Target, a DUF7644 domain-containing protein from Baoshanvirus (possibly one domain of it): MIKWLKDNVFNYKIKTYQICFLYRNTQKLYLRIDATTPAKAVKEAKEYINRFSTNKNDYKFLGVEED

Starting binder, a nanobody (VHH): QWQLVESGGGLVQAGGSLRLSCTASGFTYIIERMGWYRQTAGNEREWVAFISRGGNPDYADSVKGRFTISRDNAKNTVYLQMNSLKPEDTAVYYCATEGRPRGSTVRAVFYWGQGTPVTVSS

Modelled complex:
């Protein structure tokens, strides 16, 4: 890789995050997502749930932590 | 809609046996591992046993030789045969699944059931 490309690319380390949701106060769902920040990981987790859920409000966000 | 249906819990005397089962339905991805956690009152959940799609089991030391996990991939069902039960095995047992959705940035999905109570009396 050309050195100036590496030096000019935003050089954040990708980390693995665990995002926790509670389905209708009964079942816990954990997603593992690679992202540069916890906020980006949470956003991706919510977008993933929105794609398959019949009612996204059934999934309550409980938290995120670095894995 | 992803669902886990747990059954087989209850009250049993020490030395007795119970068989837990858990059926997964509506999952949009292949479930790589299925198994069980348990939780006693006031304590954190501890893992008990898990089994891969290939049928490779793994057990916590506290249950080795007494518990047997098995899986029917066609039915997406996991079973836990619990023999020689002790009062220390009293807990709520949670079915748990792990999968990897394809075509997504999500590396893994872990999904836990509502739990089924097991009480072992002396």
């Amino acid at each position: 890789m050309i050195k100036w490309l590496k030096d000019n690319v935003f050089n954040y380390k990708i980390k693995t995050y665990q995002i926790c949701f509670l389905y209708r106060n009964t079942q816990k769902l954990y997603l593992r997502i690679d992202a540069t920040t916890p906020a980006k990981a949470v956003k991706e987790a919510k977008e993933y749930i929105n794609r398959f859920s019949t009612n996204k409000n059934d999934y309550k966000f409980l938290g995120v932590e670095e894995d | 809609q992803w669902q886990l249906v747990e059954s087989g819990g209850g009250l049993v005397q020490a030395g007795g046996s119970l068989r837990l089962s858990c059926t997964a339905s509506g999952f949009t991805y292949i479930i790589e591992r299925m198994g069980w956690y348990r939780q006693t009152a006031g304590n954190e959940r501890e893992w008990v046993a898990f089994i891969s799609r290939g049928g490779n089991p793994d057990y916590a030391d506290s249950v080795k030789g007494r518990f047997t996990i098995s899986r029917d991939n066609a039915k997406n069902t996991v079973y836990l045969q619990m023999n020689s039960l002790k009062p220390e095995d009293t807990a709520v047992y949670y079915c748990a699944t792990e999968g990897r959705p394809r075509g997504s940035t999500v590396r893994a999905v872990f999904y836990w059931g509502q739990g089924t109570p097991v009480t072992v009396s002396s």

The site spans target strands, chiefly the stretch from Thr26 to Asp34, and a helix bearing Glu44, Tyr48 and Phe52. All structures and outcomes here are computed by modelling the complex and scoring its interface; none is measured. Numbering is sequential along each chain, not an antibody scheme. Each variant is built on and compared with the baseline, the best design so far.

## V106Y/R107W

Two aromatic substitutions in the binder's CDR3 loop, V106Y/R107W, score below the starting design. Neither design docks reliably in the model, so contacts cannot explain the difference.

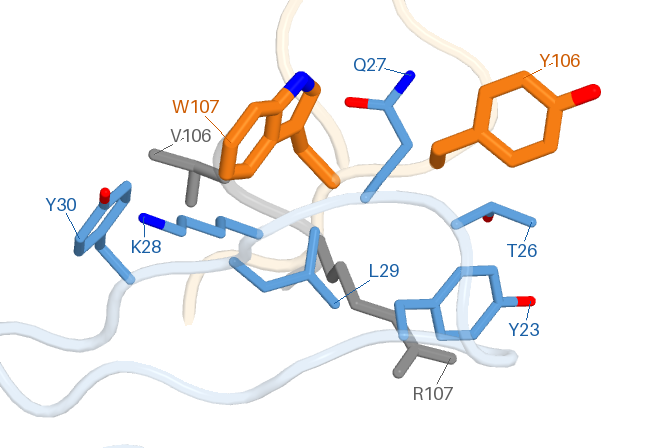
V106Y/R107W near target Tyr23 and Tyr30, with the old binder laid onto the new pose, old side chains gray, new ones orange and target residues blue. Dashes in these pictures mark polar contacts in a single prediction; the description keeps to bonds found in a majority of the models.

## P101F/S104V

With P101F/S104V, predicted affinity decreases. Both CDR3 positions become more hydrophobic, but the binder's placement remains uncertain.

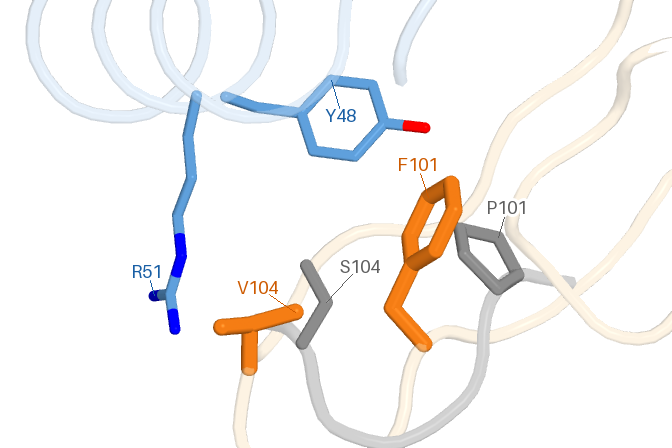
P101F/S104V beside target Tyr48 and Arg51.

## T28R/R107F/A108S/Y111P

The variant T28R/R107F/A108S/Y111P ranks lower than the baseline. It adds a positive charge to CDR1 and alters three CDR3 residues without producing a dependable pose.

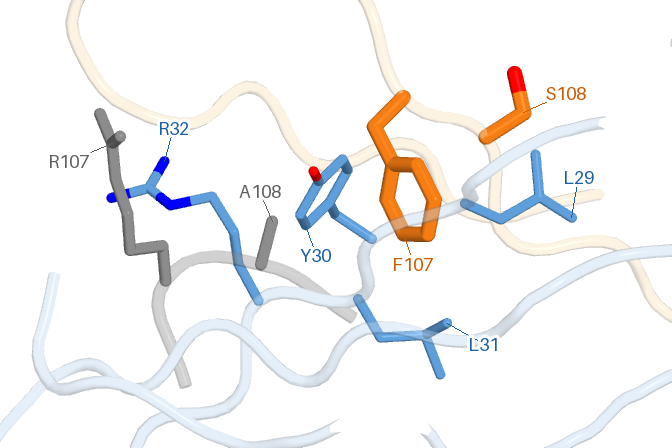
R107F/A108S near target Leu29 to Arg32, with the old binder laid onto the new pose.

## R107P/V109Y

Predicted affinity falls with R107P/V109Y. Proline restricts the CDR3 backbone and tyrosine adds bulk, but no trustworthy interface shows which matters.

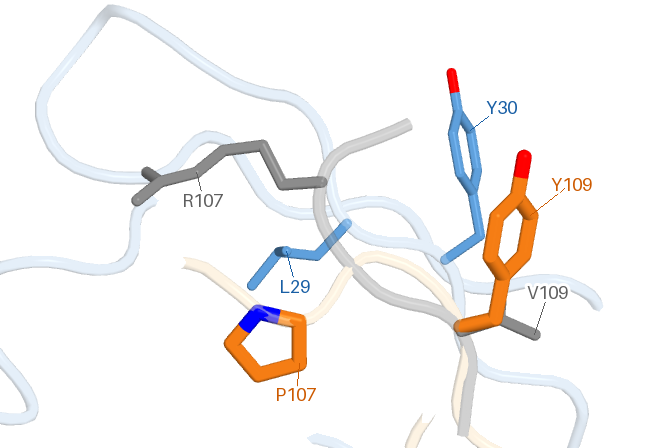
R107P/V109Y near target Leu29 and Tyr30, with the old binder superposed on the new pose.

## R107N/Y111S

R107N/Y111S scores below the baseline. Two large CDR3 side chains become small and polar, the binding mode stays unresolved, and the starting design is kept.

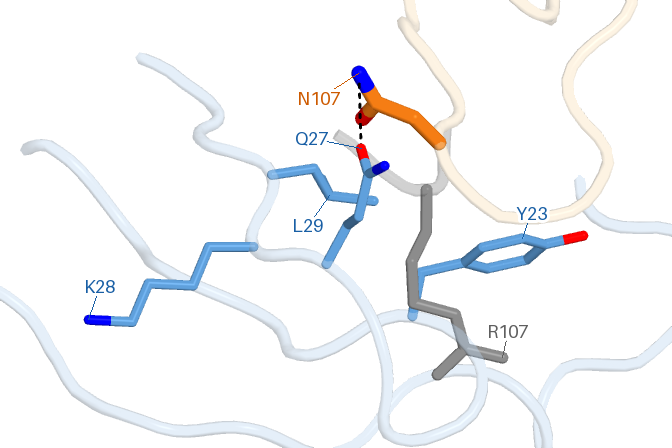
R107N near target Tyr23 and Gln27, with the old binder overlaid on the new pose.

## T105G/F110E

With T105G/F110E, predicted affinity increases greatly, and this variant becomes the baseline. CDR3 now has a well-defined placement: the Gly105 backbone hydrogen-bonds to target Glu44, and Glu110 pairs backbone to backbone with target Tyr30. Since both bonds use the binder's main chain, the gain may reflect a loop shape that fits along the target strand. Neither mutation can be credited alone.

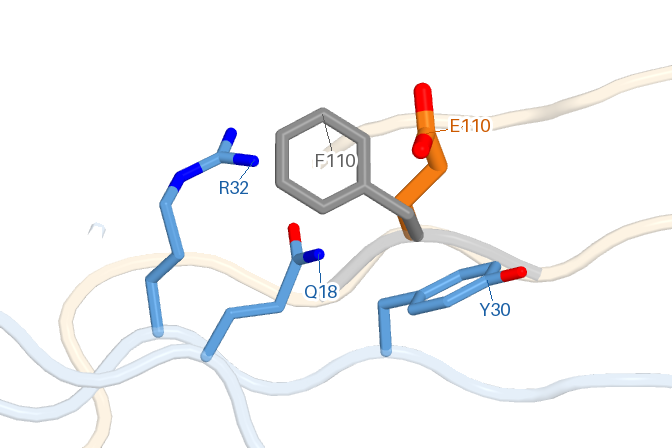
F110E beside target Gln18, Tyr30 and Arg32.

## P101R/S104N

P101R/S104N ranks far lower than the new baseline. Binder Pro101 and Ser104 both rest against target Tyr48, whereas the variant has no reliable pose. A long, charged arginine and a polar amide may suit that aromatic surface poorly.

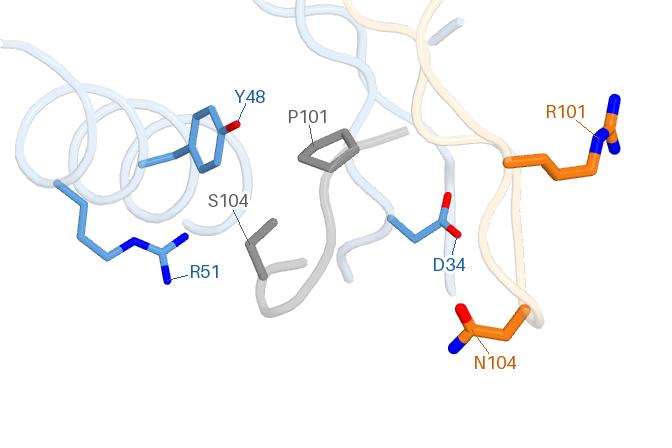
P101R/S104N near target Tyr48 and Arg51, with the variant laid onto the earlier pose.

## Y29A/S104P/R107K/Y111R

Predicted affinity decreases sharply with Y29A/S104P/R107K/Y111R. In the baseline, CDR1 Tyr29 only grazes target Tyr48, which Ser104 also contacts. Binder Arg107 bonds to target Thr16, Asp34 and the Arg32 backbone, while Tyr111 lies against target Gln27 and Leu29. The variant no longer docks convincingly, perhaps because several supports change at once.

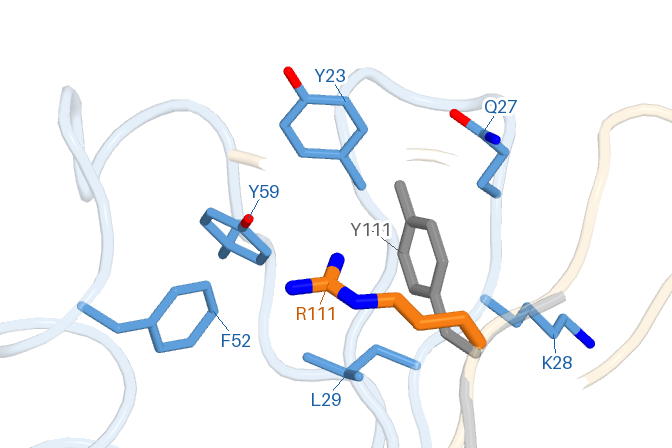
Y111R near target Gln27 and Leu29, with the variant superposed on the earlier pose.

## Y29W/R107Y

The pair Y29W/R107Y scores far below the baseline, and its placement is uncertain. Tryptophan enlarges a binder residue at the fringe of the site, and tyrosine cannot reproduce the salt bridge from Arg107 to target Asp34. Either could contribute.

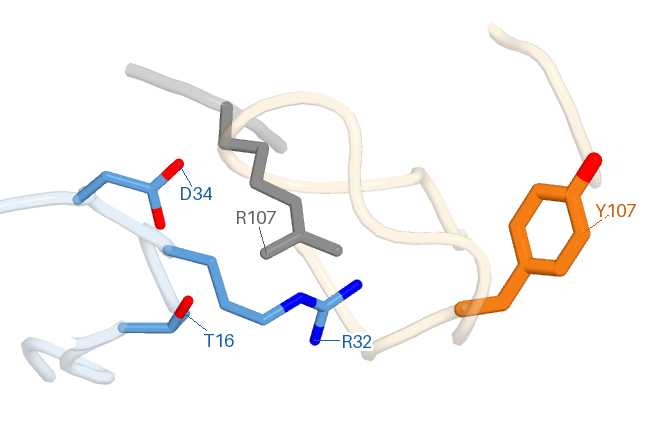
R107Y near target Thr16, Arg32 and Asp34, with the variant overlaid on the earlier pose.

## V106Y/R107Y

With V106Y/R107Y, the design ranks far lower and loses its defined pose. Binder Val106 nestles among target Leu31, Ile33 and Tyr48, where tyrosine may be too large. This variant shares R107Y with the previous one, however, so the cost of V106Y is unclear.

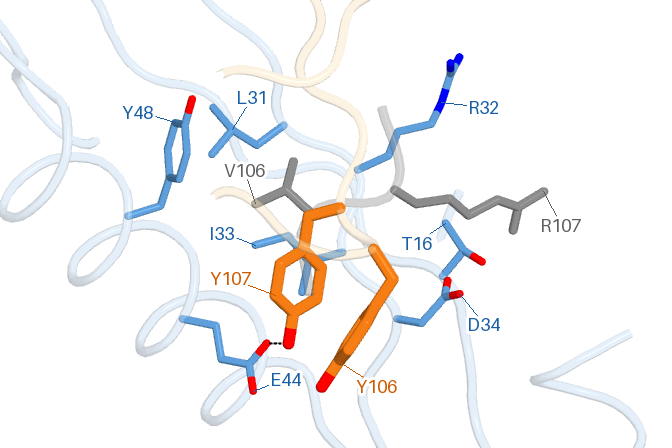
V106Y/R107Y beside target Leu31, Ile33, Asp34 and Tyr48.

## E98Q/P101Y/S104W/G105M

E98Q/P101Y/S104W/G105M brings a large decrease in predicted affinity. It neutralizes binder Glu98, a salt-bridge partner of target Arg32, and enlarges three compact residues facing target Glu44 and Tyr48. Crowding against the helix is plausible, though there is no dependable pose to confirm it.

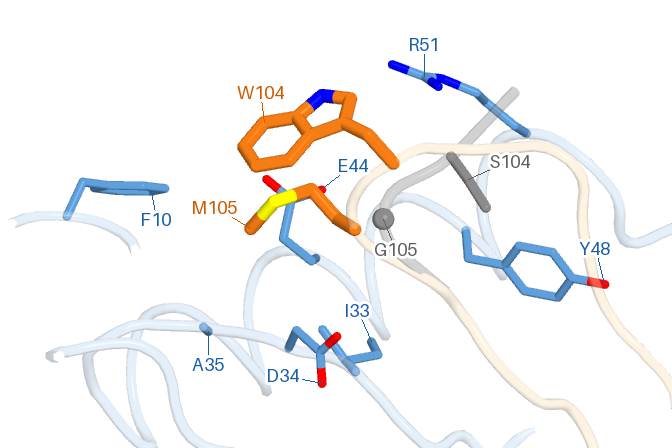
S104W/G105M beside target Ile33, Glu44 and Tyr48.

## A108S/V109I

A108S/V109I scores above the baseline and is carried forward. Binder Ser108 keeps the backbone bond to target Arg32 but gives up alanine's packing there. At 109, valine's contact with target Leu31 gives way to isoleucine's with Tyr48. Target Arg32 also gains packing from Arg107 and loses its salt bridge to Glu98. The longer side chain at 109 may fill the space toward the helix better, although its effect is not isolated.

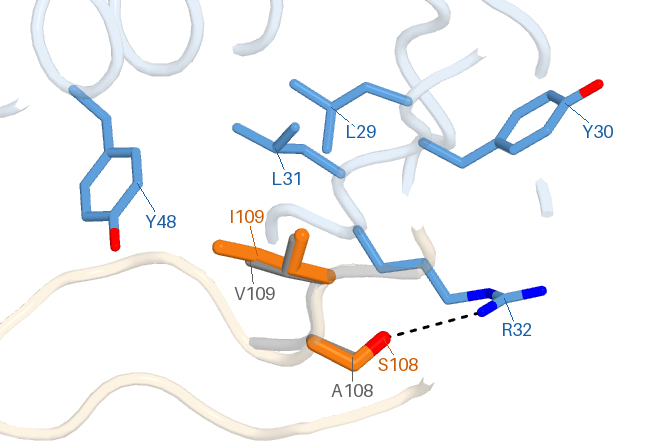
A108S/V109I beside target Leu31, Arg32 and Tyr48.

## G105H/I109M

Predicted affinity decreases with G105H/I109M. Where binder Gly105 only brushes the target, histidine hydrogen-bonds to and packs against Glu44. Met109 keeps the contact with target Tyr48 and adds Leu29, and binder Gln1 gains a hydrogen bond to target Thr54. These added contacts do not explain the decline.

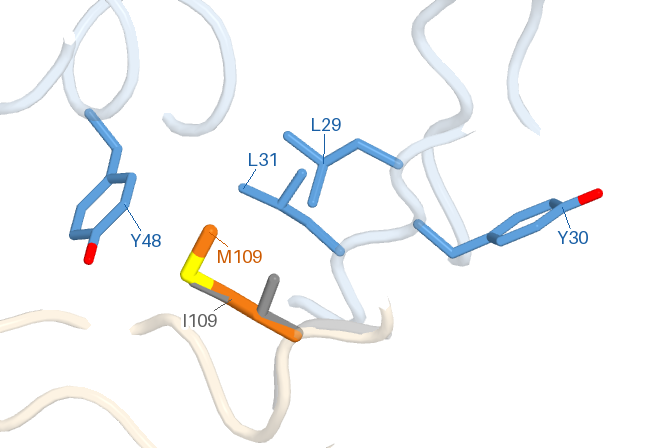
I109M beside target Leu29, Leu31 and Tyr48.

## R107L/S108G

The variant R107L/S108G ranks far lower and cannot be placed reliably. Both binder positions form backbone bonds with target Arg32 in the baseline. Leucine cannot keep arginine's polar links to target Thr16 and Asp34, and glycine may loosen the paired backbone. This comparison cannot separate the two effects.

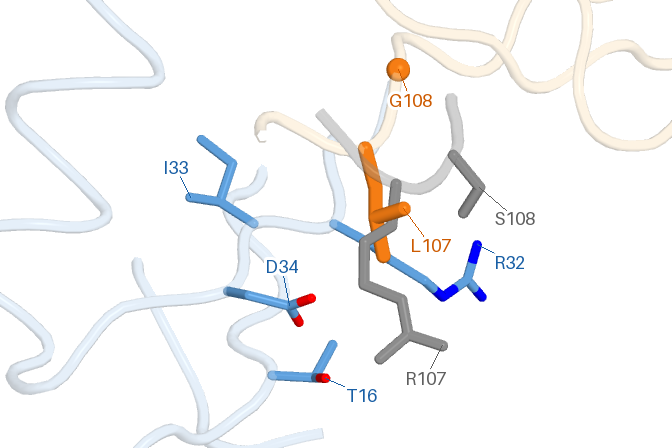
R107L/S108G beside target Thr16, Arg32 and Asp34.

## P101F/R107K/E110F/Y111N

P101F/R107K/E110F/Y111N scores far below the baseline, with no settled pose. The replaced binder residues span the site: Pro101 meets target Tyr48, Arg107 meets Arg32 and Asp34, Glu110 meets Tyr30, and Tyr111 meets Gln27 and Leu29. No single mutation can be blamed.

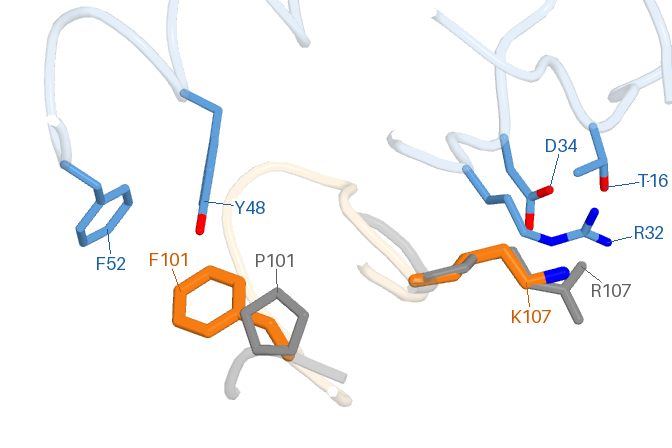
P101F/R107K beside target Arg32, Asp34, Tyr48 and Phe52.

## D58N/G99T/S104T/R107L

Predicted affinity increases greatly with D58N/G99T/S104T/R107L, which becomes the baseline. Binder Thr104 keeps serine's contact with target Tyr48 and also reaches Phe52, plausibly through its extra methyl group. Leu107 retains the backbone bond and packing with target Arg32 while losing the links to Thr16 and Asp34, so those are dispensable here. Binder Ile109 gains contact with target Leu29.

Binder positions 58 (CDR2) and 99 (CDR3) make no persistent target contact before or after, so any contribution is probably indirect. Credit belongs to the set, but leucine's presence suggests that the earlier R107L/S108G loss involves the glycine or the surrounding sequence.

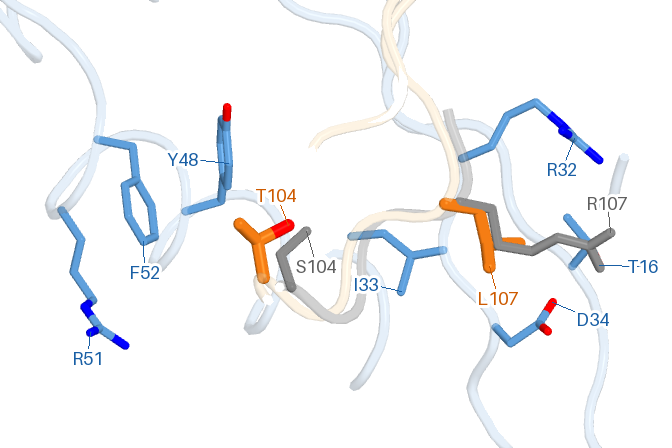
S104T/R107L beside target Arg32, Asp34, Tyr48 and Phe52.

## E110L/Y111L

With E110L/Y111L, the design ranks lower. Binder Leu110 keeps the backbone bond to target Tyr30 and adds packing, Leu111 touches target Tyr23 as well as Leu29, and binder Tyr29 gains a hydrogen bond to target Tyr48. However, framework Trp2 loses its packing against target Gln27 and its hydrogen bond to Tyr59, which may outweigh the gains.

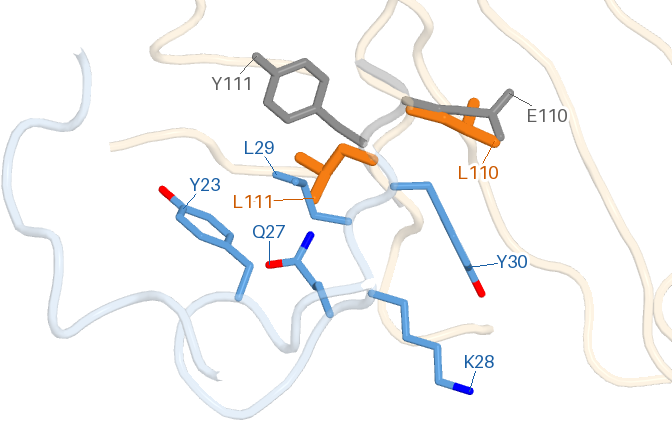
E110L/Y111L beside target Tyr23, Leu29 and Tyr30.

## I109E/E110F

I109E/E110F scores far below the baseline, and the docking becomes uncertain. Binder Ile109 sits among target Leu29, Leu31 and Tyr48, where burying a charged glutamate is probably costly. The accompanying phenylalanine, at the position paired with target Tyr30, may also contribute.

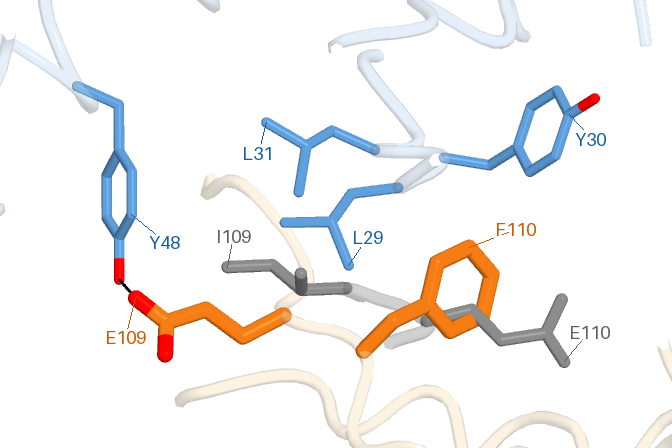
I109E/E110F beside target Leu29, Tyr30, Leu31 and Tyr48.

## S108I/E110R

Predicted affinity drops steeply with S108I/E110R, and no reliable pose remains. The original binder residues pair with the backbone of target Arg32 and Tyr30. Bulk at 108, or a positive charge near target Arg32, could disturb that pairing.

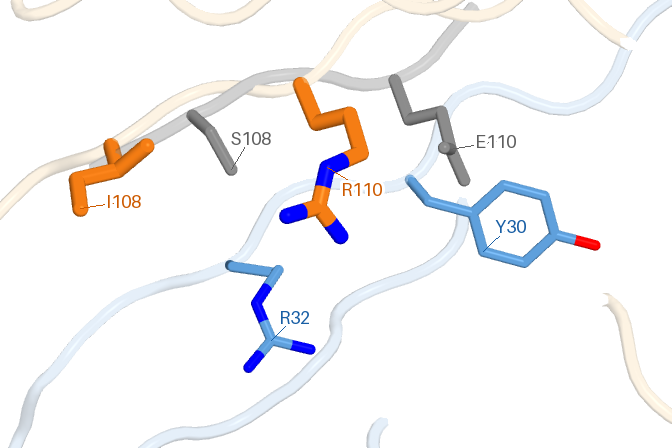
S108I/E110R beside target Tyr30 and Arg32.

## The final design and what the target favors

The best design overall carries D58N/G99T/S104T/T105G/R107L/A108S/V109I/F110E. It ranks far higher than the start and has a confidently predicted interface.

Final sequence: QWQLVESGGGLVQAGGSLRLSCTASGFTYIIERMGWYRQTAGNEREWVAFISRGGNPNYADSVKGRFTISRDNAKNTVYLQMNSLKPEDTAVYYCATETRPRGTGVLSIEYWGQGTPVTVSS

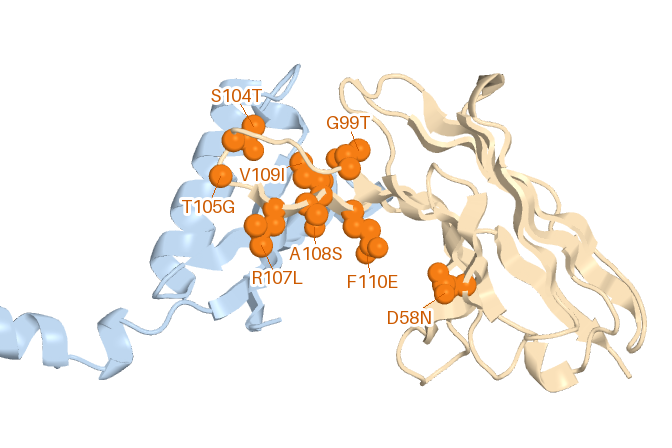
The whole final complex, with the target pale blue, the binder pale orange and side chains that differ from the start as orange spheres.

The predictions favor a binder that pairs its backbone with the target strand: Leu107 and Ser108 with target Arg32, Glu110 with Tyr30, and framework Trp112 with Lys28. Position 107 need not be charged. The framework extends the interface, with Trp2 against target Tyr23, Gln27 and Leu29, and Arg45 hydrogen-bonded to target Tyr30.

They also favor compact, largely nonpolar side chains on the target patch formed by Leu29, Leu31, Ile33, Tyr48 and Phe52. Binder Pro101, Thr104, Val106 and Ile109 cover it, with aromatic Tyr111 against Leu29. Glycine at 105, serine at 108 and glutamate at 110 are the preferred choices among those tried.

The predictions disfavor variants with bulky residues at 101 or 104 to 106, aromatics at 107, glycine or isoleucine at 108, charge at 109, or replacements for Glu110 and Tyr111. Because every variant combines mutations, these preferences for single positions remain inferences.